Researcher: The target is the bacterial bleomycin resistance protein.

Target sequence: MNGSGAPPRSGWANMVSELHVADLDASLSFWCGILGFAIAYQRSAERFAYLEHPEGHQIMLCQRHGRFETGPMTYPLGQGVMFQIYLASIEAPLAAIADRAWPLYQQPGEVWRRTGDCESGQREFFVQDPDGYLIMVAEKIGERPLAAG

Starting binder: GIEEQFEQFLENQARQFERMLEEFIERKESGDDDDMTFEDFLANFAQLFRMNLKGFIRNTRADADEDELDLLDEIEELFGLR

Predicted complex (target, then binder):
């Protein structure tokens, strides 16, 4: 077992996704280089990495091995799933995207959605990783009253 | 086979194009402060399509036999991915 690193500094999250990917190195370049995650620990012989973002978000990446595949891995991967990641600011990921000319699924925009007795706002954009897993990256921009109706 | 998988991939890309185009049009019609031209939209989608096609090929090679690898090589050549 060729493991290295340490448990996540934020403590183990109660729910963590494991994404199965075609090329772990390509995935790490995206999740670490663009979205700002770092490897907390990894098991290199198994092509597995546990990632933690400085803001506490956690995700696992594993190169495909077939063991947990309950059906065909039809591309783009992650059909029916979208990951929402809140960051204090979306500017660093956007800068990294621009530096790499990485395409976006949806350009940054300001969106307000009803949340109970008010509206909550965020600036968000959508991007796909190398396997097509869809991610919304968002920063919260506050709350406002509902319009008088 | 690979032909069926590639057809499904293309159908998925067509759906994705349609959804992205609808969002682009809605943003233009709503007057959002967005400098993206239609040419920029097309260039962005072309890059996305190439990235997705590279991923499709990479994902598909893992299970491909010899004839299927030849077909994937032809697809790579046709779309200029090498």

Modeller: All structures and outcomes here are computed, with each change judged from a predicted interface and not from measurement.

Researcher: The first variant is N44->V + R58->H, in the binder's second helix. N44 rests on target P103 and hydrogen-bonds to the L104 backbone, while R58 lies against target A22. What happens?

Modeller: The modelled interface deteriorates, so the starting design remains the incumbent. H58 reaches target D23 and bonds to the A22 backbone, but V44 only grazes P103 and L104. Valine's side chain cannot hydrogen-bond, which may explain the loss.

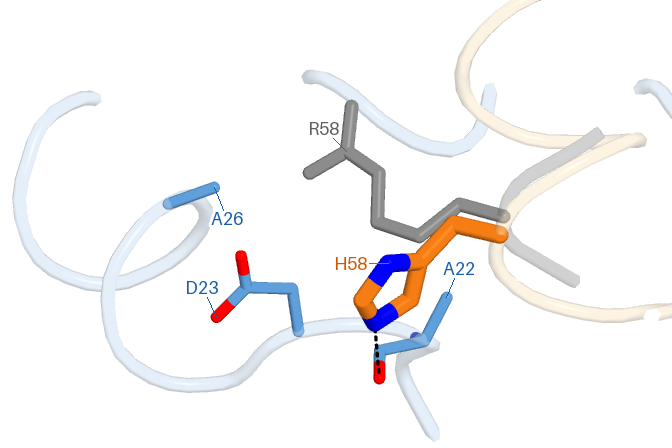
R58->H beside target A22, D23 and A26, with the old side chain gray, the new one orange and target residues blue. Throughout, dashed lines are the polar contacts of just the one model drawn; the discussion ignores those that don't recur across predictions.

Researcher: What about E23->K + G55->W? E23, in the first helix, touches target Q106, and G55, in the second, skims target Y75 and P130.

Modeller: It deteriorates sharply, and the binder has no reliable placement. Tryptophan may not fit where glycine passes so near the target, though the charge reversal could also contribute.

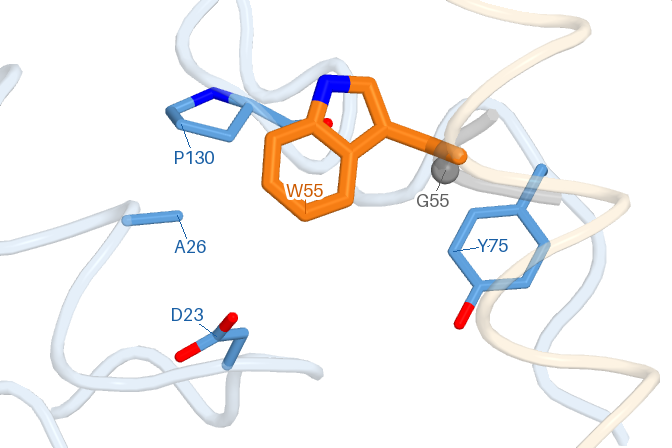
G55->W with target D23, A26, Y75 and P130.

Researcher: And R19->E + G55->T? R19, in the first helix, hydrogen-bonds to target Y105, and G55 lies just off Y75 and P130.

Modeller: Another large deterioration, with no dependable pose. Even threonine may crowd position 55, but the simultaneous change at R19 prevents a clean attribution.

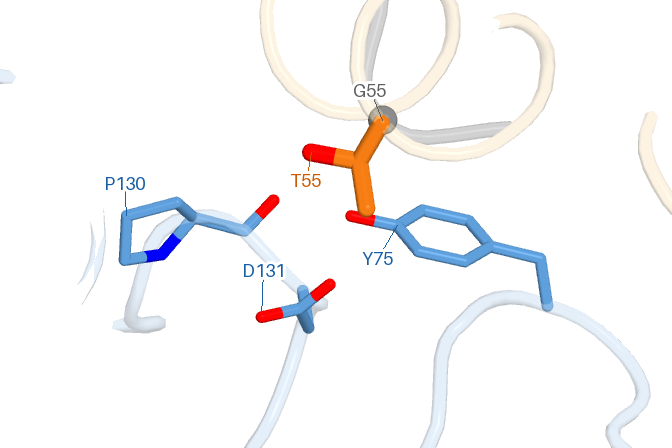
G55->T overlaid on the incumbent's pose, with target Y75, P130 and D131.

Researcher: Next is N12->D + E23->N, both in the first helix. N12 bonds to the backbone of target Y75 and touches P76, and E23 meets Q106.

Modeller: The modelled interface is essentially unchanged, and the incumbent stays. D12 has no lasting contact, while N23 still meets Q106. Apparently neither the N12 contacts nor a negative charge at 23 is essential.

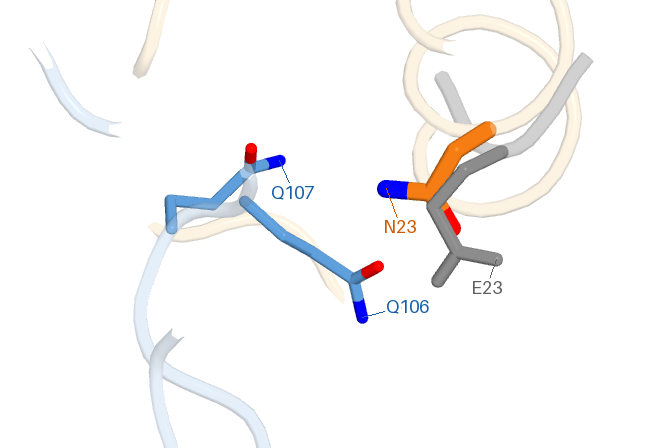
E23->N near target Q106 and Q107.

Researcher: How does R27->T + Q47->F fare? R27, in the first helix, lies on target Q107 and bonds to the Q107 and P108 backbone. Q47, in the second, touches target P103 and bonds to the A101 backbone.

Modeller: The interface deteriorates greatly, leaving the binder's position uncertain. Threonine lacks arginine's reach, and phenylalanine puts a bulky ring in place of an amide. Either could be responsible.

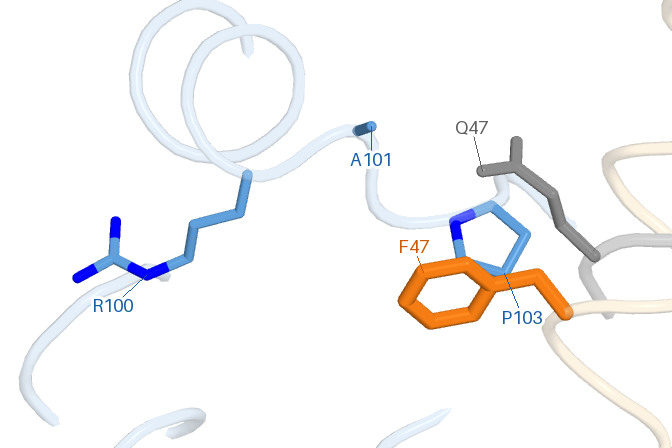
Q47->F with target R100, A101 and P103.

Researcher: Consider Q13->E + E23->R + L48->I. Q13, in the first helix, has no stable contact, E23 touches target Q106, and L48, in the second, sits on target P103.

Modeller: There is a severe deterioration, and no trustworthy pose emerges. Positive charge at 23 is again a suspect, as is isoleucine's branching close to the helix backbone.

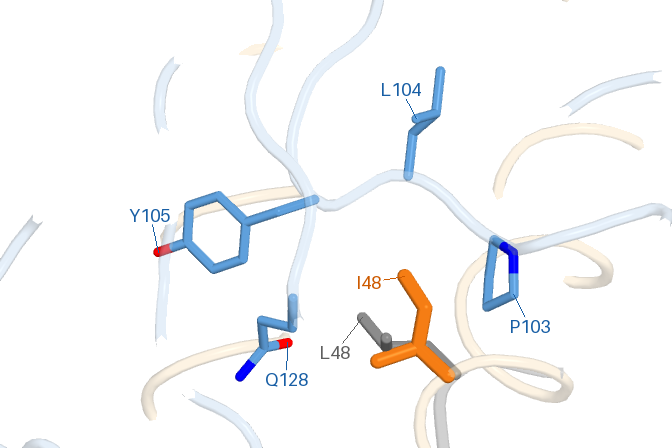
L48->I overlaid on the incumbent's pose, with target P103, L104, Y105 and Q128.

Researcher: What of Q16->F + R19->Q + G55->L? In the first helix, Q16 lies against target Y105 and bonds to Q128, and R19 bonds to Y105. G55 skims target Y75 and P130.

Modeller: The modelled interface deteriorates drastically, with no settled placement. Tryptophan, threonine and leucine at 55 all accompany this result, suggesting a tight space, although each comes with other substitutions.

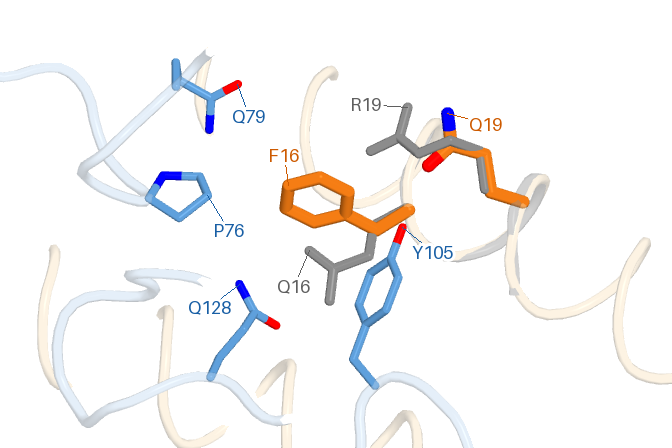
Q16->F + R19->Q overlaid on the incumbent's pose, with target P76, Q79, Y105 and Q128.

Researcher: Then Q8->R + R27->I, in the first helix? Q8 makes no regular contact, whereas R27 engages target Q107 and P108.

Modeller: It deteriorates heavily, and the pose becomes unreliable. Both short, branched replacements for R27 share this outcome, so a long side chain may be needed to reach Q107.

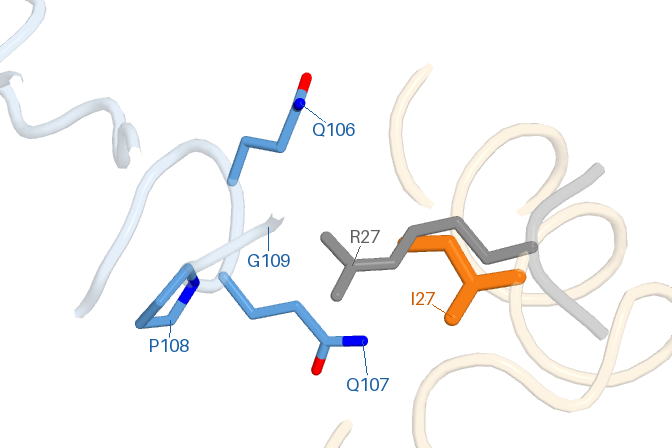
R27->I with target Q106, Q107, P108 and G109.

Researcher: What does E3->A + A62->F do? E3 is early in the first helix and A62 late in the second, and neither keeps a contact with the target.

Modeller: The modelled interface improves, and this variant becomes the incumbent. F62 lies across target R64, H65 and G66, while A3 stays clear and binder Q47 loses its bond to A101. The ring covers loop surface beyond alanine's reach, which is the likelier cause, though the pair is not separated.

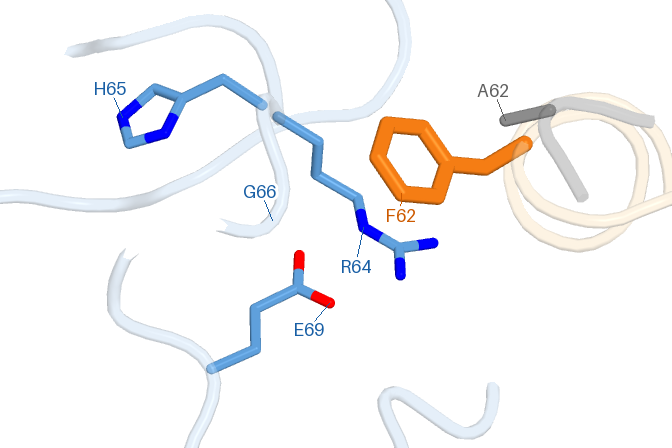
A62->F beside target R64, H65, G66 and E69.

Researcher: Now M36->E + M51->I + N52->L. M36, in the binder's connecting loop, touches target Q107. In the second helix, M51 rests on target W102 and P103, and N52 lies against Y75 and hydrogen-bonds to it.

Modeller: The interface improves, and all three substitutions join the incumbent. E36 and I51 keep their predecessors' partners, while L52 only brushes target Y75 and the stretch from Q128 to G132. Binder N12 regains Y75 and P76, and R58 regains A22. R27 loses its backbone bonds, so those seem dispensable. Isoleucine may sit more snugly on the nonpolar W102 and P103 rings, but the contacts do not single out a cause.

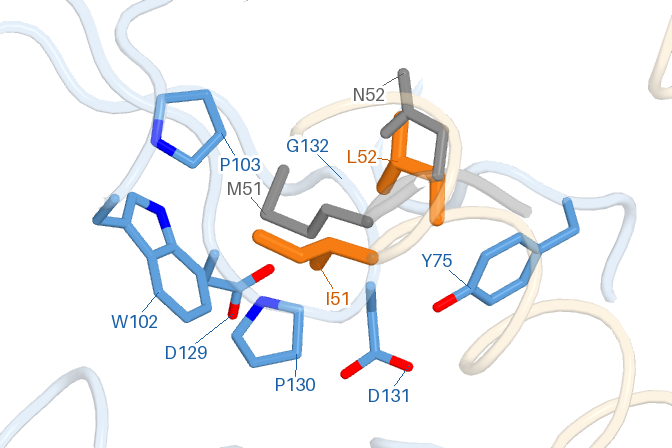
M51->I + N52->L with target Y75, W102, P103 and D129 through G132.

Researcher: How about E23->D + Q47->L + I51->A? E23 meets target Q106, Q47 meets P103, and I51 covers W102 and P103.

Modeller: Here the modelled interface deteriorates. L47 keeps P103, but binder D23 hardly reaches Q106, A51 loses W102 and only grazes P103 and P130, and R58 leaves target A22. The shorter side chains probably leave gaps.

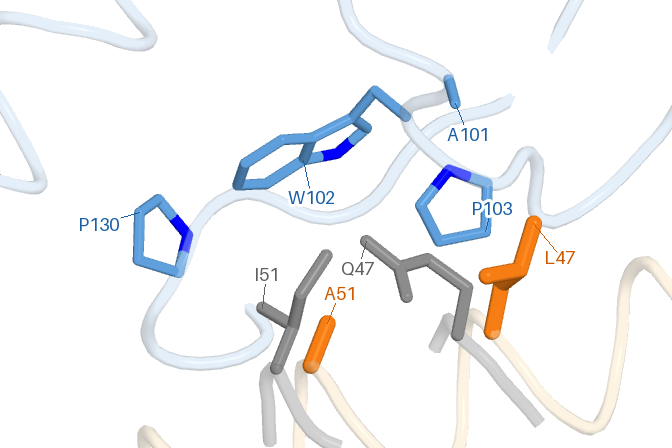
I51->A + Q47->L with target A101, W102, P103 and P130.

Researcher: And Q16->L + N59->K? Q16 touches target Y105 and bonds to Q128. N59, in the second helix, lies on target Y75, bonds to the M73 backbone, and bonds to R64 through both side chain and backbone.

Modeller: It deteriorates. L16 keeps Y105 but cannot bond to Q128. K59 retains the bonds involving backbone but loses the side-chain bond to R64, and binder F62 slips off G66. New contacts from binder L48, I51 and G55 do not compensate, suggesting that one or both amides matter.

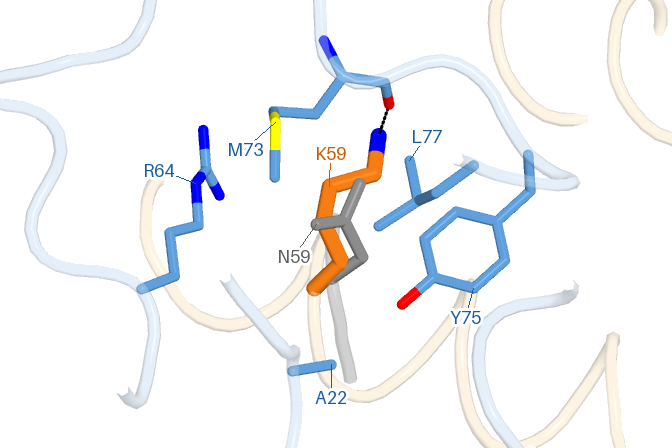
N59->K with target A22, R64, M73, Y75 and L77.

Researcher: What follows from Q16->R + I51->V + R58->A? Q16 engages target Y105 and Q128, and I51 covers W102 and P103. R58 now lies on target A22 and forms a salt bridge with target D23.

Modeller: A marked deterioration. V51 keeps its partners and R16 still bonds to Q128, but the Y105 packing goes, A58 scarcely reaches A22, and binder N12 leaves Y75 and P76. Losses on both helices probably add up.

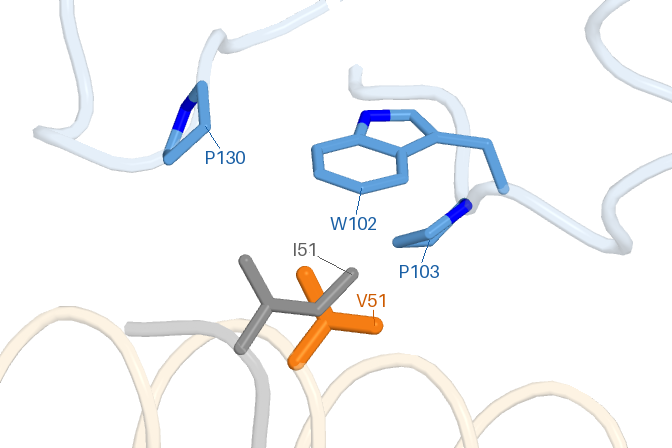
I51->V with target W102, P103 and P130.

Researcher: Take Q13->M + L52->F + F56->H. Q13 grazes target P76, L52 brushes Y75 and Q128 through G132, and F56, in the second helix, rests on Y75.

Modeller: The modelled interface holds level, so the incumbent stands. M13 settles on P76, F52 fits against Y75, P76, Q128, P130 and G132, H56 keeps Y75, and binder I51 gains P130. The contacts do not explain why this extra packing brings no gain.

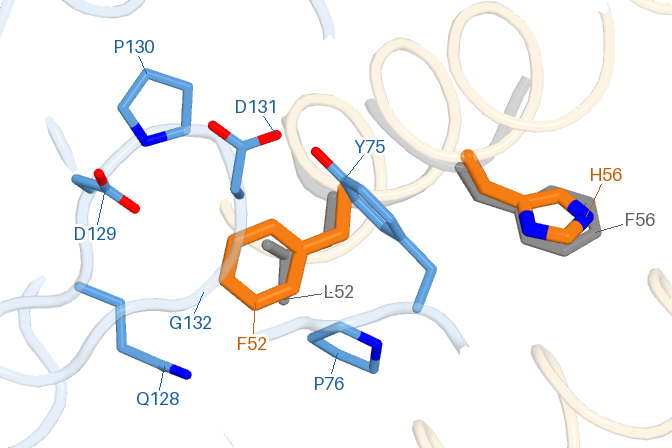
L52->F + F56->H with target Y75, P76 and Q128 through G132.

Researcher: What about F9->Y + L48->Y + F62->M? F9, in the first helix, touches target Y75, L48 touches P103, and F62 spans R64 through G66.

Modeller: The interface deteriorates. Y9 keeps Y75, Y48 adds a bond to Q128, and binder Q47 and L52 pick up contacts. However, M62 holds only R64, and binder R58 leaves A22. Losing the broad ring at 62 plausibly outweighs the additions.

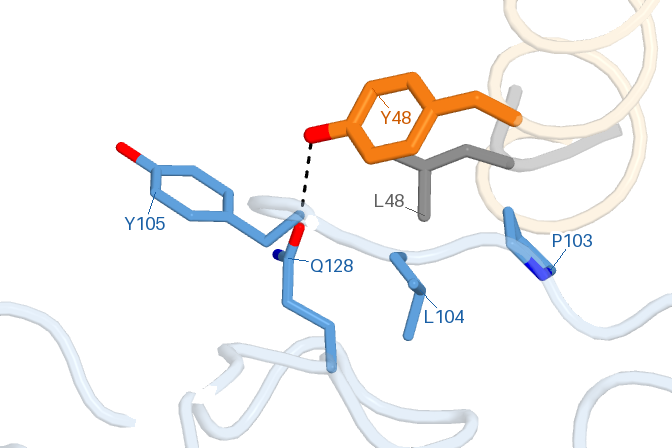
L48->Y with target P103, L104, Y105 and Q128.

Researcher: And E23->D + R58->P + N59->R? E23 touches target Q106, R58 engages target A22 and D23, and N59 ties into R64, M73 and Y75.

Modeller: It deteriorates steeply. Neither P58 nor R59 holds a contact, and binder D23 only skims Q106, although L48 gains Q128. Proline probably disturbs the helix, and arginine may be repelled by target R64.

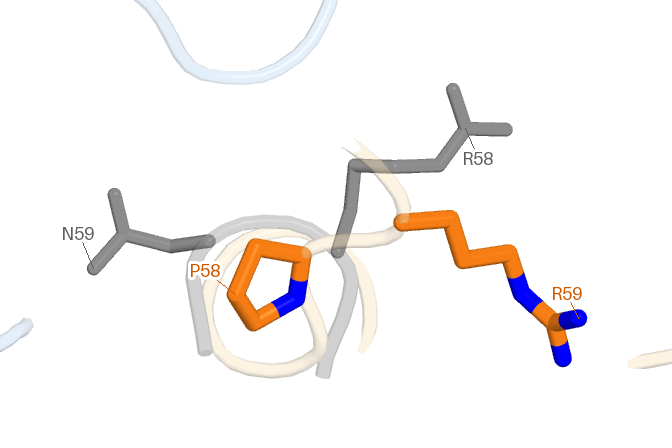
N59->R + R58->P, with the incumbent overlaid on the variant's pose and no target residues drawn.

Researcher: How does F9->P + E23->V + N44->M do? F9 meets target Y75, E23 meets Q106, and N44 lies on P103 while bonding to the L104 backbone.

Modeller: The modelled interface deteriorates substantially. All three still touch their partners, but M44 lacks the hydrogen bond, as valine does at that position. Proline may also destabilize the first helix.

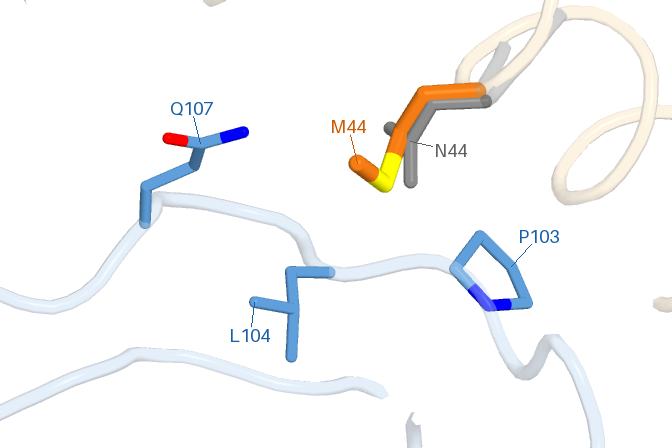
N44->M with target P103, L104 and Q107.

Researcher: Next, E23->K + I51->G + L52->K. E23 touches target Q106, I51 covers W102 and P103, and L52 lies loosely by Y75 and Q128 through G132.

Modeller: The deterioration is large, and no credible pose remains. Glycine removes the nonpolar side chain at 51 and favors helices poorly, while lysine at 52 may be awkward to bury. Positive charge at 23 again accompanies an uncertain placement.

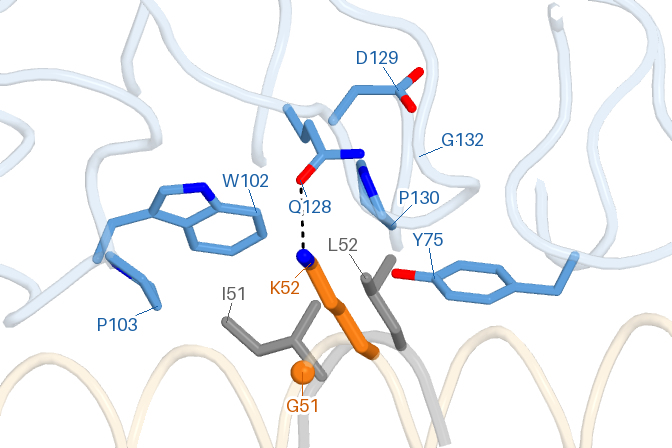
L52->K + I51->G with target Y75, W102, P103, Q128, D129, P130 and G132.

Researcher: What about L52->M + R58->Q + D63->N? L52 brushes target Y75 and Q128 through G132. R58 lies on target A22 and pairs with target D23, while D63, in the second helix, forms a salt bridge with target R64.

Modeller: The modelled interface barely changes, and the incumbent is kept. M52 lies against P130 through G132, Q58 retains A22, and N63 only grazes R64. The salt bridges seem expendable, unless the methionine offsets their loss.

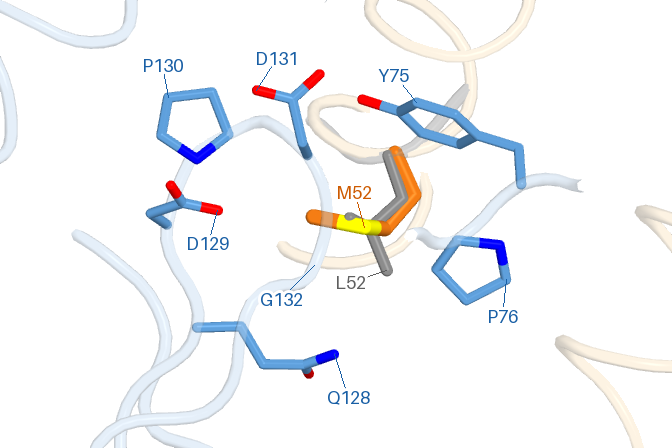
L52->M with target Y75, P76 and Q128 through G132.

Researcher: Which design is best overall, and what does this target want?

Modeller: The best carries E3->A + M36->E + M51->I + N52->L + A62->F. Its modelled interface is confidently placed and greatly improves on the start.

Final binder: GIAEQFEQFLENQARQFERMLEEFIERKESGDDDDETFEDFLANFAQLFRILLKGFIRNTRFDADEDELDLLDEIEELFGLR

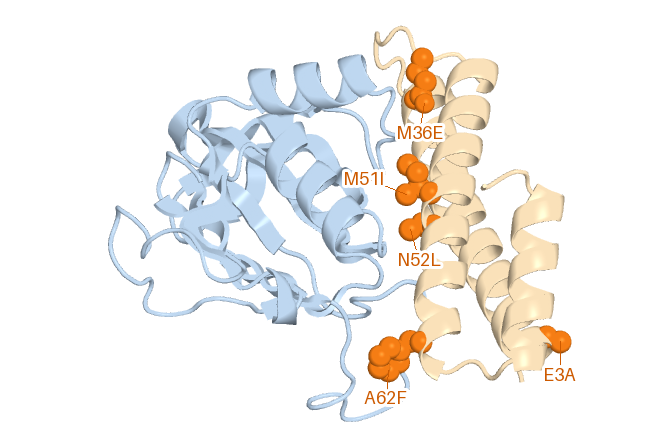
The whole final complex, with the target pale blue, the binder pale orange and side chains that differ from the start as orange spheres.

Every variant combines substitutions, so preferences at single positions are inferences. The predictions favor nonpolar packing on the target's loops: binder F62 across R64 through G66, I51 on W102 and P103, L48 on P103, and rings at 9 and 56 against Y75. Position 52 tolerates leucine, methionine or phenylalanine.

They also favor amides that hydrogen-bond, with binder Q16 facing target Q128, N44 facing the L104 backbone, and N59 facing R64 and M73. Binder R27 supplies reach to target Q107, glutamate or asparagine suits position 23, and arginine or glutamine suits 58.

The predictions argue against replacing binder G55, putting positive charge at 23 or 59, shrinking the side chain at 27 or 51, and introducing proline into either helix.